Designing a minibinder against a bacterial DUF433 protein

The target is a DUF433 domain-containing protein from bacteria.

Target sequence, possibly one domain of the protein: MSNAVKTDHPHIVRREGVCGGEPIVDGLRVAVRHVATLHRLGESIPEIVDSLGITEAQVFHSLSYYFDHQDEIDSLIAQEEQAHAEYPGT

Starting minibinder, 66 residues long: SEEIERLRREAEEALRKLYELAKRRGPDVMRKFLVRYSIFQTPGMDEDDVEQLRRILAVVNRILAQ

Here is the predicted structure of the unmutated complex.
């Protein structure tokens, strides 16, 4: 099991080999960029909770990280969109 | 395991249907699809992930039932 590396937000970690080391919710496969994407699309806190099956606290921790590190997370979102420009049906 | 394989097969089918729905609904729905797809495409799915991924799959199935 790879060690989680703490970020400046105690519930947001990086794990070597998971999502290329991007910030994730500790113990989950849900990344900060997943939460940030839904937020940018207008989902409320309860909607994001439902959409991702995570807790309200995990949503707030993810958004807290996002607002402290917007350039990082926005870059990751853009990279994913570019990588999926050729998803079947594009 | 048998549960992980079943989860993978069910998720693949549901995500395929969600993709077709997202194509009809527009780019915002497509971006939401990509979030869910990304979570299932992260390598290293194991028994510890099953409960979380089943919760997300249930959301996908509810969307498809609408």
């Amino acid at each position: 099991m790879s060690n989680a590396v703490k970020t400046d937000h105690p519930h947001i970690v990086r794990r070597e080999g998971v999502c290329g080391g991007e910030p994730i919710v500790d113990g989950l496969r849900v990344a900060v960029r997943h939460v940030a994407t839904l937020h940018r699309l207008g989902e409320s806190i309860p909607e994001i909770v439902d959409s991702l099956g995570i807790t309200e606290a995990q949503v707030f921790h993810s958004l807290s990280y996002y607002f402290d590190h917007q350039d990082e997370i926005d870059s990751l979102i853009a990279q994913e969109e570019q990588a999926h420009a050729e998803y079947p049906g594009t | 395991s048998e549960e992980i394989e079943r989860l993978r097969r069910e998720a693949e089918e549901a995500l395929r249907k969600l993709y077709e729905l997202a194509k009809r609904r527009g780019p915002d729905v497509m971006r939401k699809f990509l979030v869910r797809y990304s979570i299932f495409q992260t390598p290293g799915m194991d028994e510890d992930d099953v409960e979380q991924l089943r919760r997300i799959l249930a959301v996908v199935n509810r969307i498809l039932a609408q």

Every structure and binding verdict here is a computed prediction about the interface, and none has been checked by experiment.

The first candidate combines R36Y and M45L. Arg36, on the binder's second helix, hydrogen bonds to target Ser51, while Met45, in the following loop, grazes target Arg29. Introducing the pair is predicted to leave binding about the same, so the starting design remains the running best. Tyr36 lies against Ser51 and bonds to its backbone, and Leu45 settles against Arg29, but the added packing brings no clear benefit.

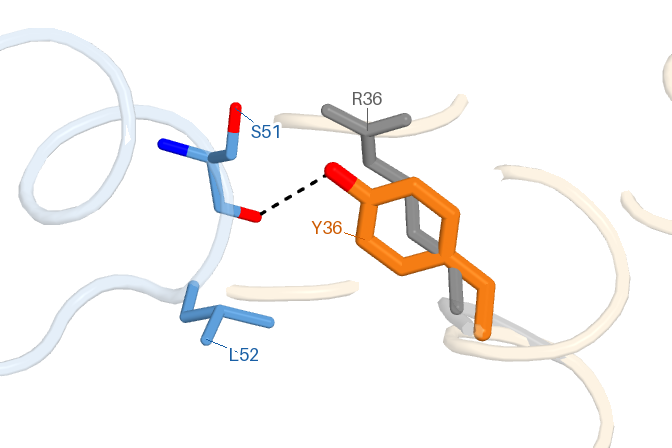
R36Y beside target Ser51 and Leu52, with the old side chain in gray, the new one in orange and target residues in blue. Each close-up shows one of several predicted models, with close polar atoms joined by dashes; only those that persist from model to model count as bonds in the text.

The next candidate makes only M45I, again replacing the methionine that brushes target Arg29. Honestly, the mutant looks like a large step backward in the prediction. It cannot be placed on the target with confidence, so there are no contacts to interpret. Since leucine is tolerated alongside R36Y, isoleucine's branching next to the backbone may be what troubles this loop.

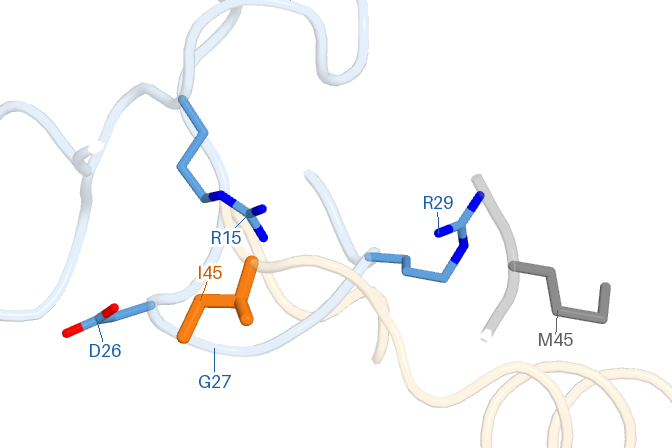
M45I, overlaid on the earlier design's pose, near target Arg15, Asp26, Gly27 and Arg29.

V59A trims a valine on the binder's third helix that only skims target Asp50 and Ser51. Predicted affinity after V59A stands above that of the running best, and the change is carried forward. Alanine makes equally faint contact, so the contacts do not explain the gain. Perhaps a smaller side chain that favors helices lets this segment sit more comfortably.

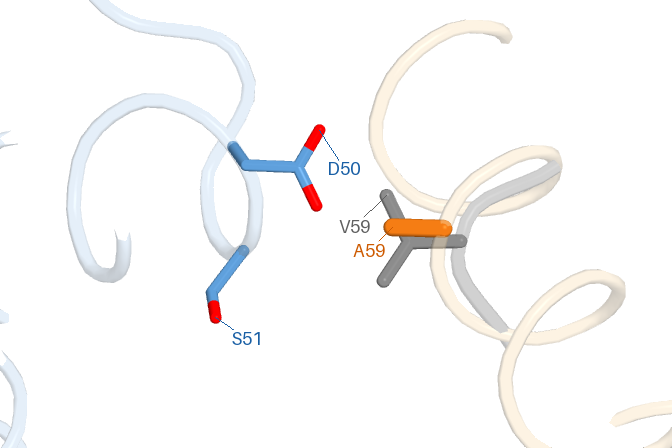
V59A next to target Asp50 and Ser51.

Y19S and R31M come together. Binder Tyr19, on the first helix, rests on target Tyr87, while Arg31, on the second, touches target Leu41 and forms a salt bridge with Glu81. Here the pair sharply lowers predicted binding. Ser19 has no lasting contact, and Met31 lies against target Glu80, Glu81 and His84 with no charge to offer the acids. Binder Lys32 also loses its salt bridge to target Glu43. Lost aromatic packing and lost charge pairing could both contribute.

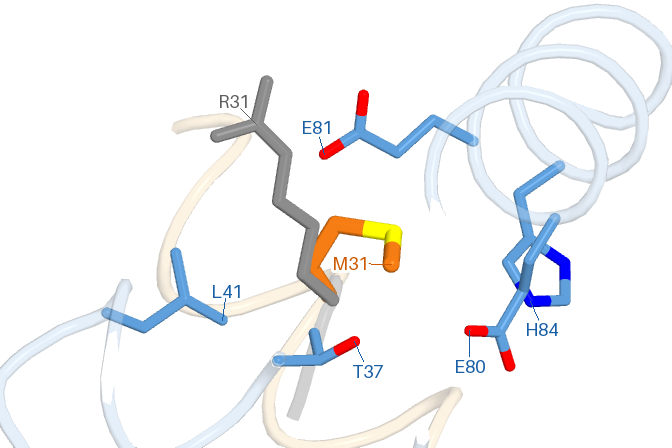
R31M among target Thr37, Leu41, Glu80, Glu81 and His84.

Y19W enlarges the binder ring that meets target Tyr87, and T42S removes a methyl group from a loop threonine that touches target Cys19 and Arg29, with a backbone hydrogen bond to the latter. Once evaluated, this binder is predicted to bind far more weakly than the running best. Trp19 reaches target Glu86 as well as Tyr87, but Ser42 keeps only the packing against Arg29, and binder Lys32 lets go of target Leu38 and Glu43. Either change could be responsible.

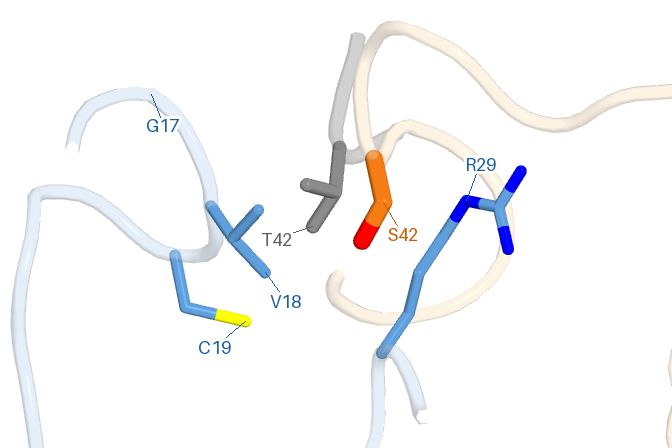
T42S with target Gly17, Val18, Cys19 and Arg29.

The binder is next altered by R62M, replacing a third-helix arginine that forms a salt bridge with target Asp50. Its modelled grip on the target is thereby loosened. Met62 finds no steady partner, and binder Leu53 loses contact with target Arg29. Methionine is long but uncharged, which suggests that the positive charge is what counts here.

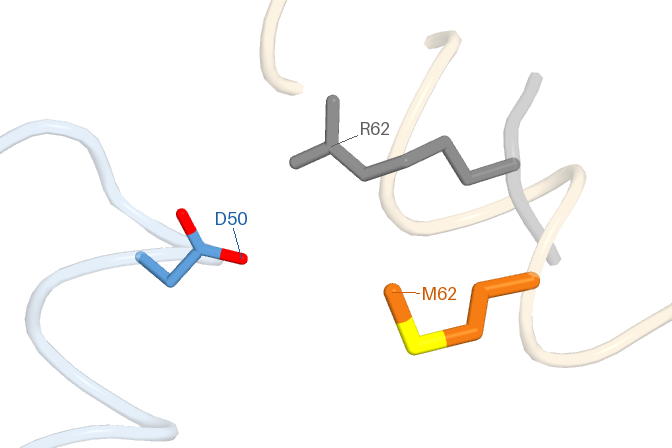
R62M opposite target Asp50.

Another candidate carries R31K, R36M and Q52R. Binder Arg31 meets target Leu41 and Glu81, Arg36 bonds to target Ser51, and Gln52 rests on target Leu28 while bonding to the backbone of target Leu52. Introducing all three is expected to lower binding greatly. Lys31 keeps Leu41 but lacks the salt bridge, Met36 loses the hydrogen bond, and Arg52 ends up against target Arg29. Repulsion between those arginines is a plausible cost, though it cannot be separated from the other losses.

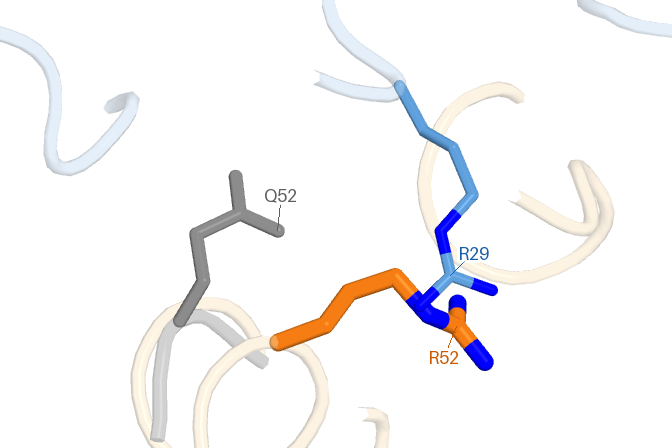
Q52R near target Arg29, with the old binder overlaid on the new pose.

K32I replaces a second-helix lysine that lies across target Leu38, Leu41 and Glu43 and pairs its charge with that glutamate. The mutant looks like a big step backward in predicted binding. Ile32 hardly reaches the two leucines, the salt bridge is gone, and binder Val35 loses target Leu38. Lysine seems to do two jobs, covering the leucines with its long carbon chain and meeting the acid with its tip.

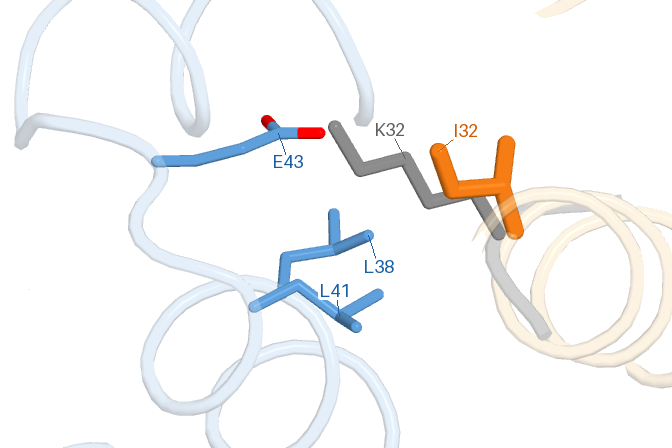
K32I beside target Leu38, Leu41 and Glu43.

A59L puts a larger side chain where the binder's alanine lightly touches target Asp50 and Ser51. Computed affinity after A59L stands far below that of the running best, and no reliable binding arrangement emerges. Alanine, valine and leucine now fall in order of size, with the smallest doing best, so space at this position is probably tight.

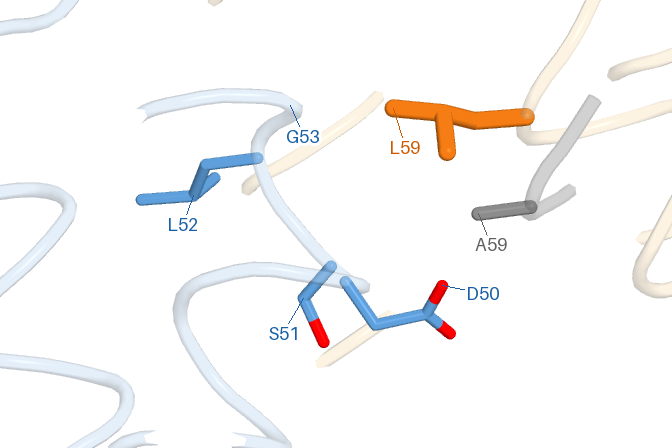
A59L with target Asp50, Ser51, Leu52 and Gly53.

Y37T removes a ring on the binder's second helix that leans on target Tyr87. Here the change lowers predicted binding by a wide margin. Thr37 makes no consistent contact, binder Tyr19 also loses Tyr87, and hydrogen bonds from binder Ser38 to target Arg33 and from binder Thr42 to target Arg29 disappear. Threonine is probably too short to reach the target's C-terminal tail, where Tyr87 sits.

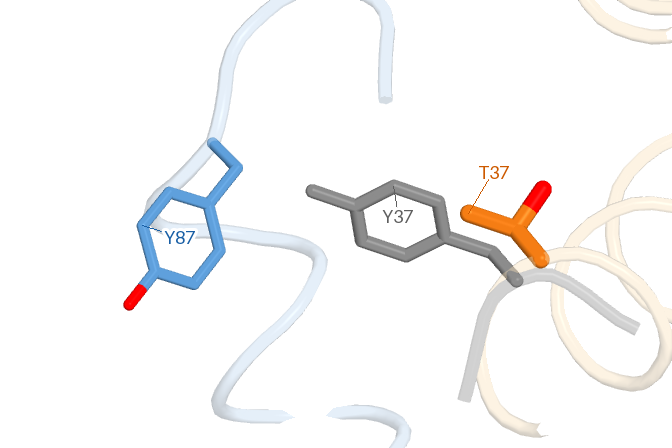
Y37T next to target Tyr87.

L34Y and I56V alter two hydrophobic contacts, binder Leu34 against target His84 and binder Ile56 against target Leu52. On evaluation, this candidate is predicted to bind more strongly than the running best, and both changes are kept. The new residues retain the same partners. Nearby, binder Ser38 gains packing with target His34, and binder Ile39 with target Val30 and Leu52, although hydrogen bonds to target Arg33 and Arg29 are lost. The second helix may be seating more snugly, but neither change can claim the credit alone.

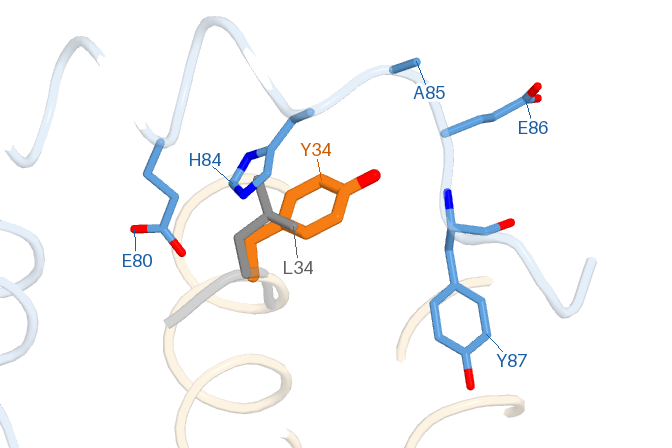
L34Y with target Glu80, His84, Ala85, Glu86 and Tyr87.

The binder is then altered by L15M, E20R and R62A. On its first helix, Leu15 grazes target Tyr87 and Glu20 has no regular partner, while Arg62 pairs with target Asp50 from the third. Its predicted grip is thereby loosened severely. The placement is too uncertain to read contacts from. Removing the Asp50 salt bridge probably hurts, as with R62M, but the first-helix changes may add to the damage.

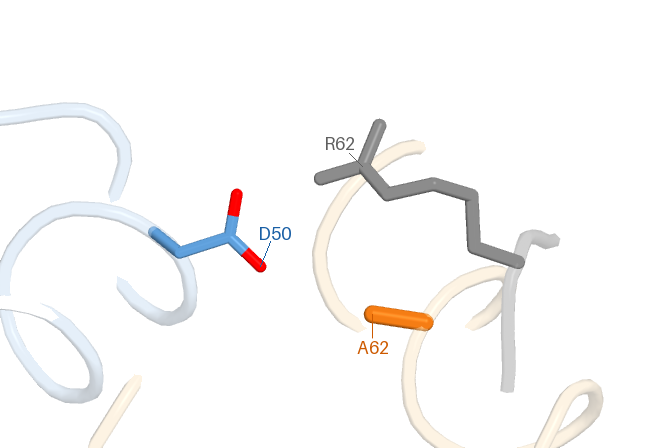
R62A, overlaid on the earlier design's pose, opposite target Asp50.

D28V swaps out a second-helix aspartate that sits against target Leu41. Introducing it is predicted to leave binding essentially intact, and the running best stays as it is. Val28 touches the same leucine, while binder Arg31 comes close to the like charge of target Arg40. A more hydrophobic side chain apparently offers little net advantage here.

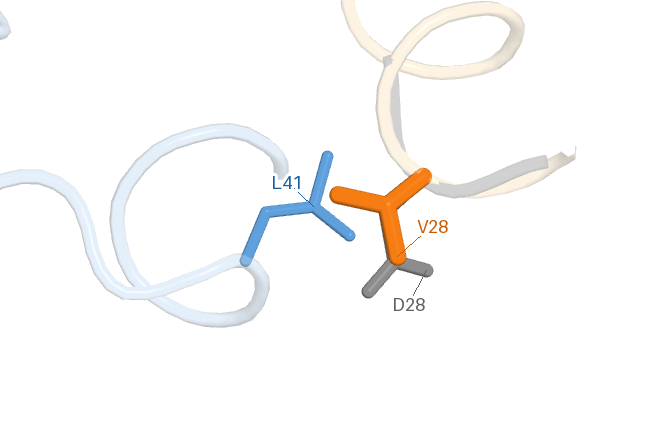
D28V beside target Leu41.

D28R, F33Y and Y37K all fall on the binder's second helix, where Asp28 touches target Leu41 and both Phe33 and Tyr37 touch target Tyr87. Honestly, the modelled mutant looks like a wash, and it is not kept. Arg28 adds a hydrogen bond to the Leu41 backbone, while Tyr33 has no stable contact. Lys37 bonds to the backbone of target Gly89 and Thr90, and binder Tyr19 and Tyr34 also engage Gly89. This hold on the tip of the tail may offset the lost packing around Tyr87.

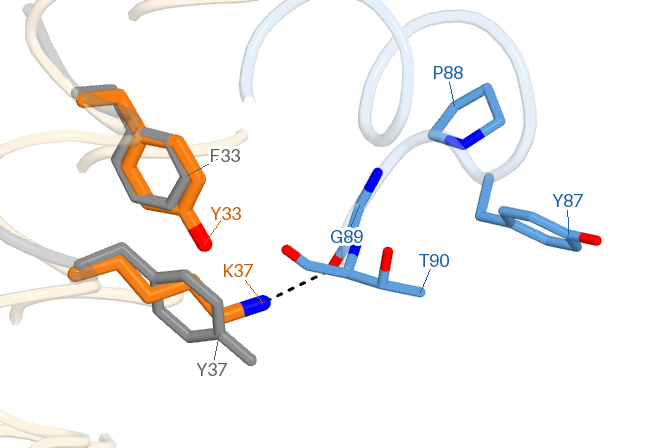
Y37K and F33Y with target Tyr87, Pro88, Gly89 and Thr90.

Y37K appears again, now with E51P and Q52H on the third helix. Binder Tyr37 rests on target Tyr87, Glu51 has no steady contact, and Gln52 touches target Leu28 and Gly53 while bonding to the backbone of target Leu52. Predicted affinity after these changes stands above that of the running best, so all three are carried forward.

Lys37 bonds to the backbone of target Thr90, and binder Tyr19 and Tyr34 again engage target Gly89. His52 preserves the glutamine's contacts, and Pro51 stays off the target. Histidine may fill the same role with less flexibility, and proline may steady the early part of the helix, but no candidate tests these changes singly.

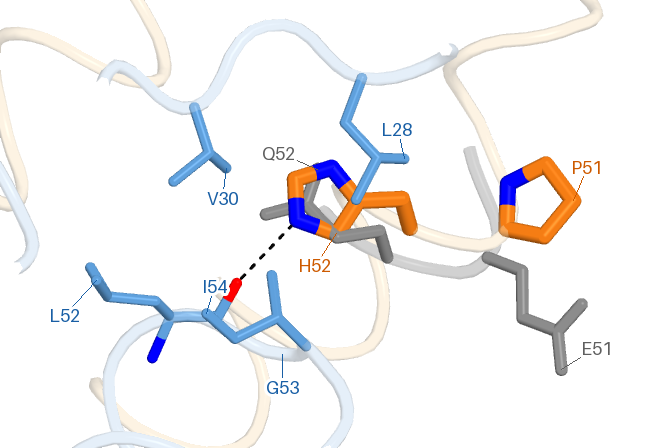
Q52H and E51P with target Leu28, Val30, Leu52, Gly53 and Ile54.

Y19F, M45I and R55L make up the next candidate. Binder Tyr19 now lies against target Gly89, Met45 brushes target Arg29, and Arg55 hydrogen bonds to the backbone of target Gly53. When evaluated, this binder is expected to bind much more weakly than the running best. Phe19 and Ile45 hold no steady contacts, and Leu55, whose side chain cannot hydrogen bond, only skims Gly53. M45I is a suspect because it does badly alone, though losing two polar groups may matter too.

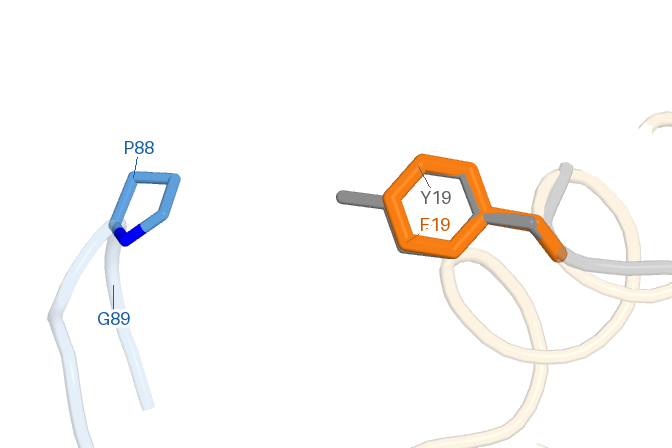
Y19F near target Pro88 and Gly89.

D28R is paired with R36F. Binder Asp28 touches target Leu41, and Arg36 both lies against target Ser51 and hydrogen bonds to it. With the binder so altered, its computed grip is kept about as it was, and neither change is adopted. Arg28 again bonds to the Leu41 backbone. Phe36 still covers Ser51, and binder Lys32 picks up a hydrogen bond to that serine, which may make up for the missing arginine.

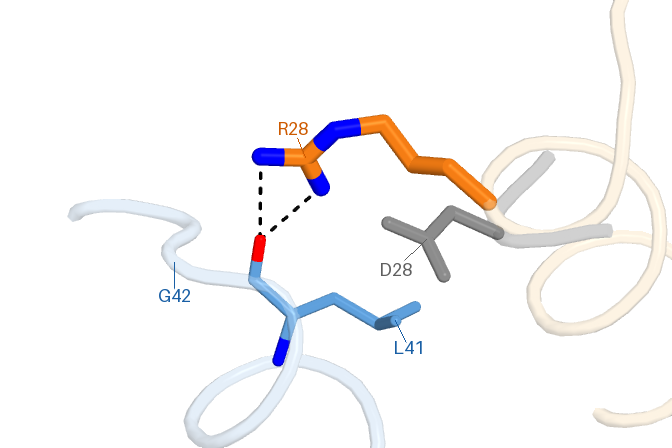
D28R beside target Leu41 and Gly42.

The best design overall carries L34Y, Y37K, E51P, Q52H, I56V and V59A. It is predicted to bind far better than the starting design, and its interface is modelled with confidence.

Final sequence: SEEIERLRREAEEALRKLYELAKRRGPDVMRKFYVRKSIFQTPGMDEDDVPHLRRVLAAVNRILAQ

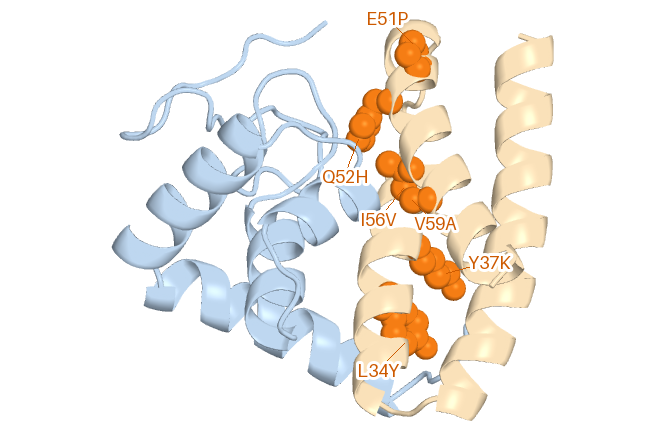
The whole final complex, with the target in pale blue, the binder in pale orange and side chains that differ from the start as orange spheres.

The predictions favor a binder that surrounds a snug hydrophobic patch with matched charges. Binder Val35, Ile39 and Val56 together cover target Val30, His34, Thr37, Leu38 and Leu52, and binder Ser38 hydrogen bonds to His34. Long, positive side chains at binder positions 31, 32 and 62 pair with target Glu81, Glu43 and Asp50 respectively, with single changes supporting Lys32 and Arg62. Target Arg29 is held by binder Asp49 and the loop backbone at Pro43 and Gly44.

At the target's tail, the predictions favor side chains with reach: tyrosines at binder positions 19 and 34, and at 37 either a tyrosine that packs or a lysine that bonds to backbone. Binder position 52 suits a hydrogen bond donor such as histidine or glutamine, and position 59 does best with a small alanine. Positions 28 and 36 appear more forgiving. Preferences drawn from combined changes are the least certain.

The changes to avoid, by these predictions, are removing the binder's salt-bridging charges, adding bulk at 59, shortening 37 to threonine, putting isoleucine in the loop at 45 and, more tentatively, placing a positive charge at 52 beside target Arg29.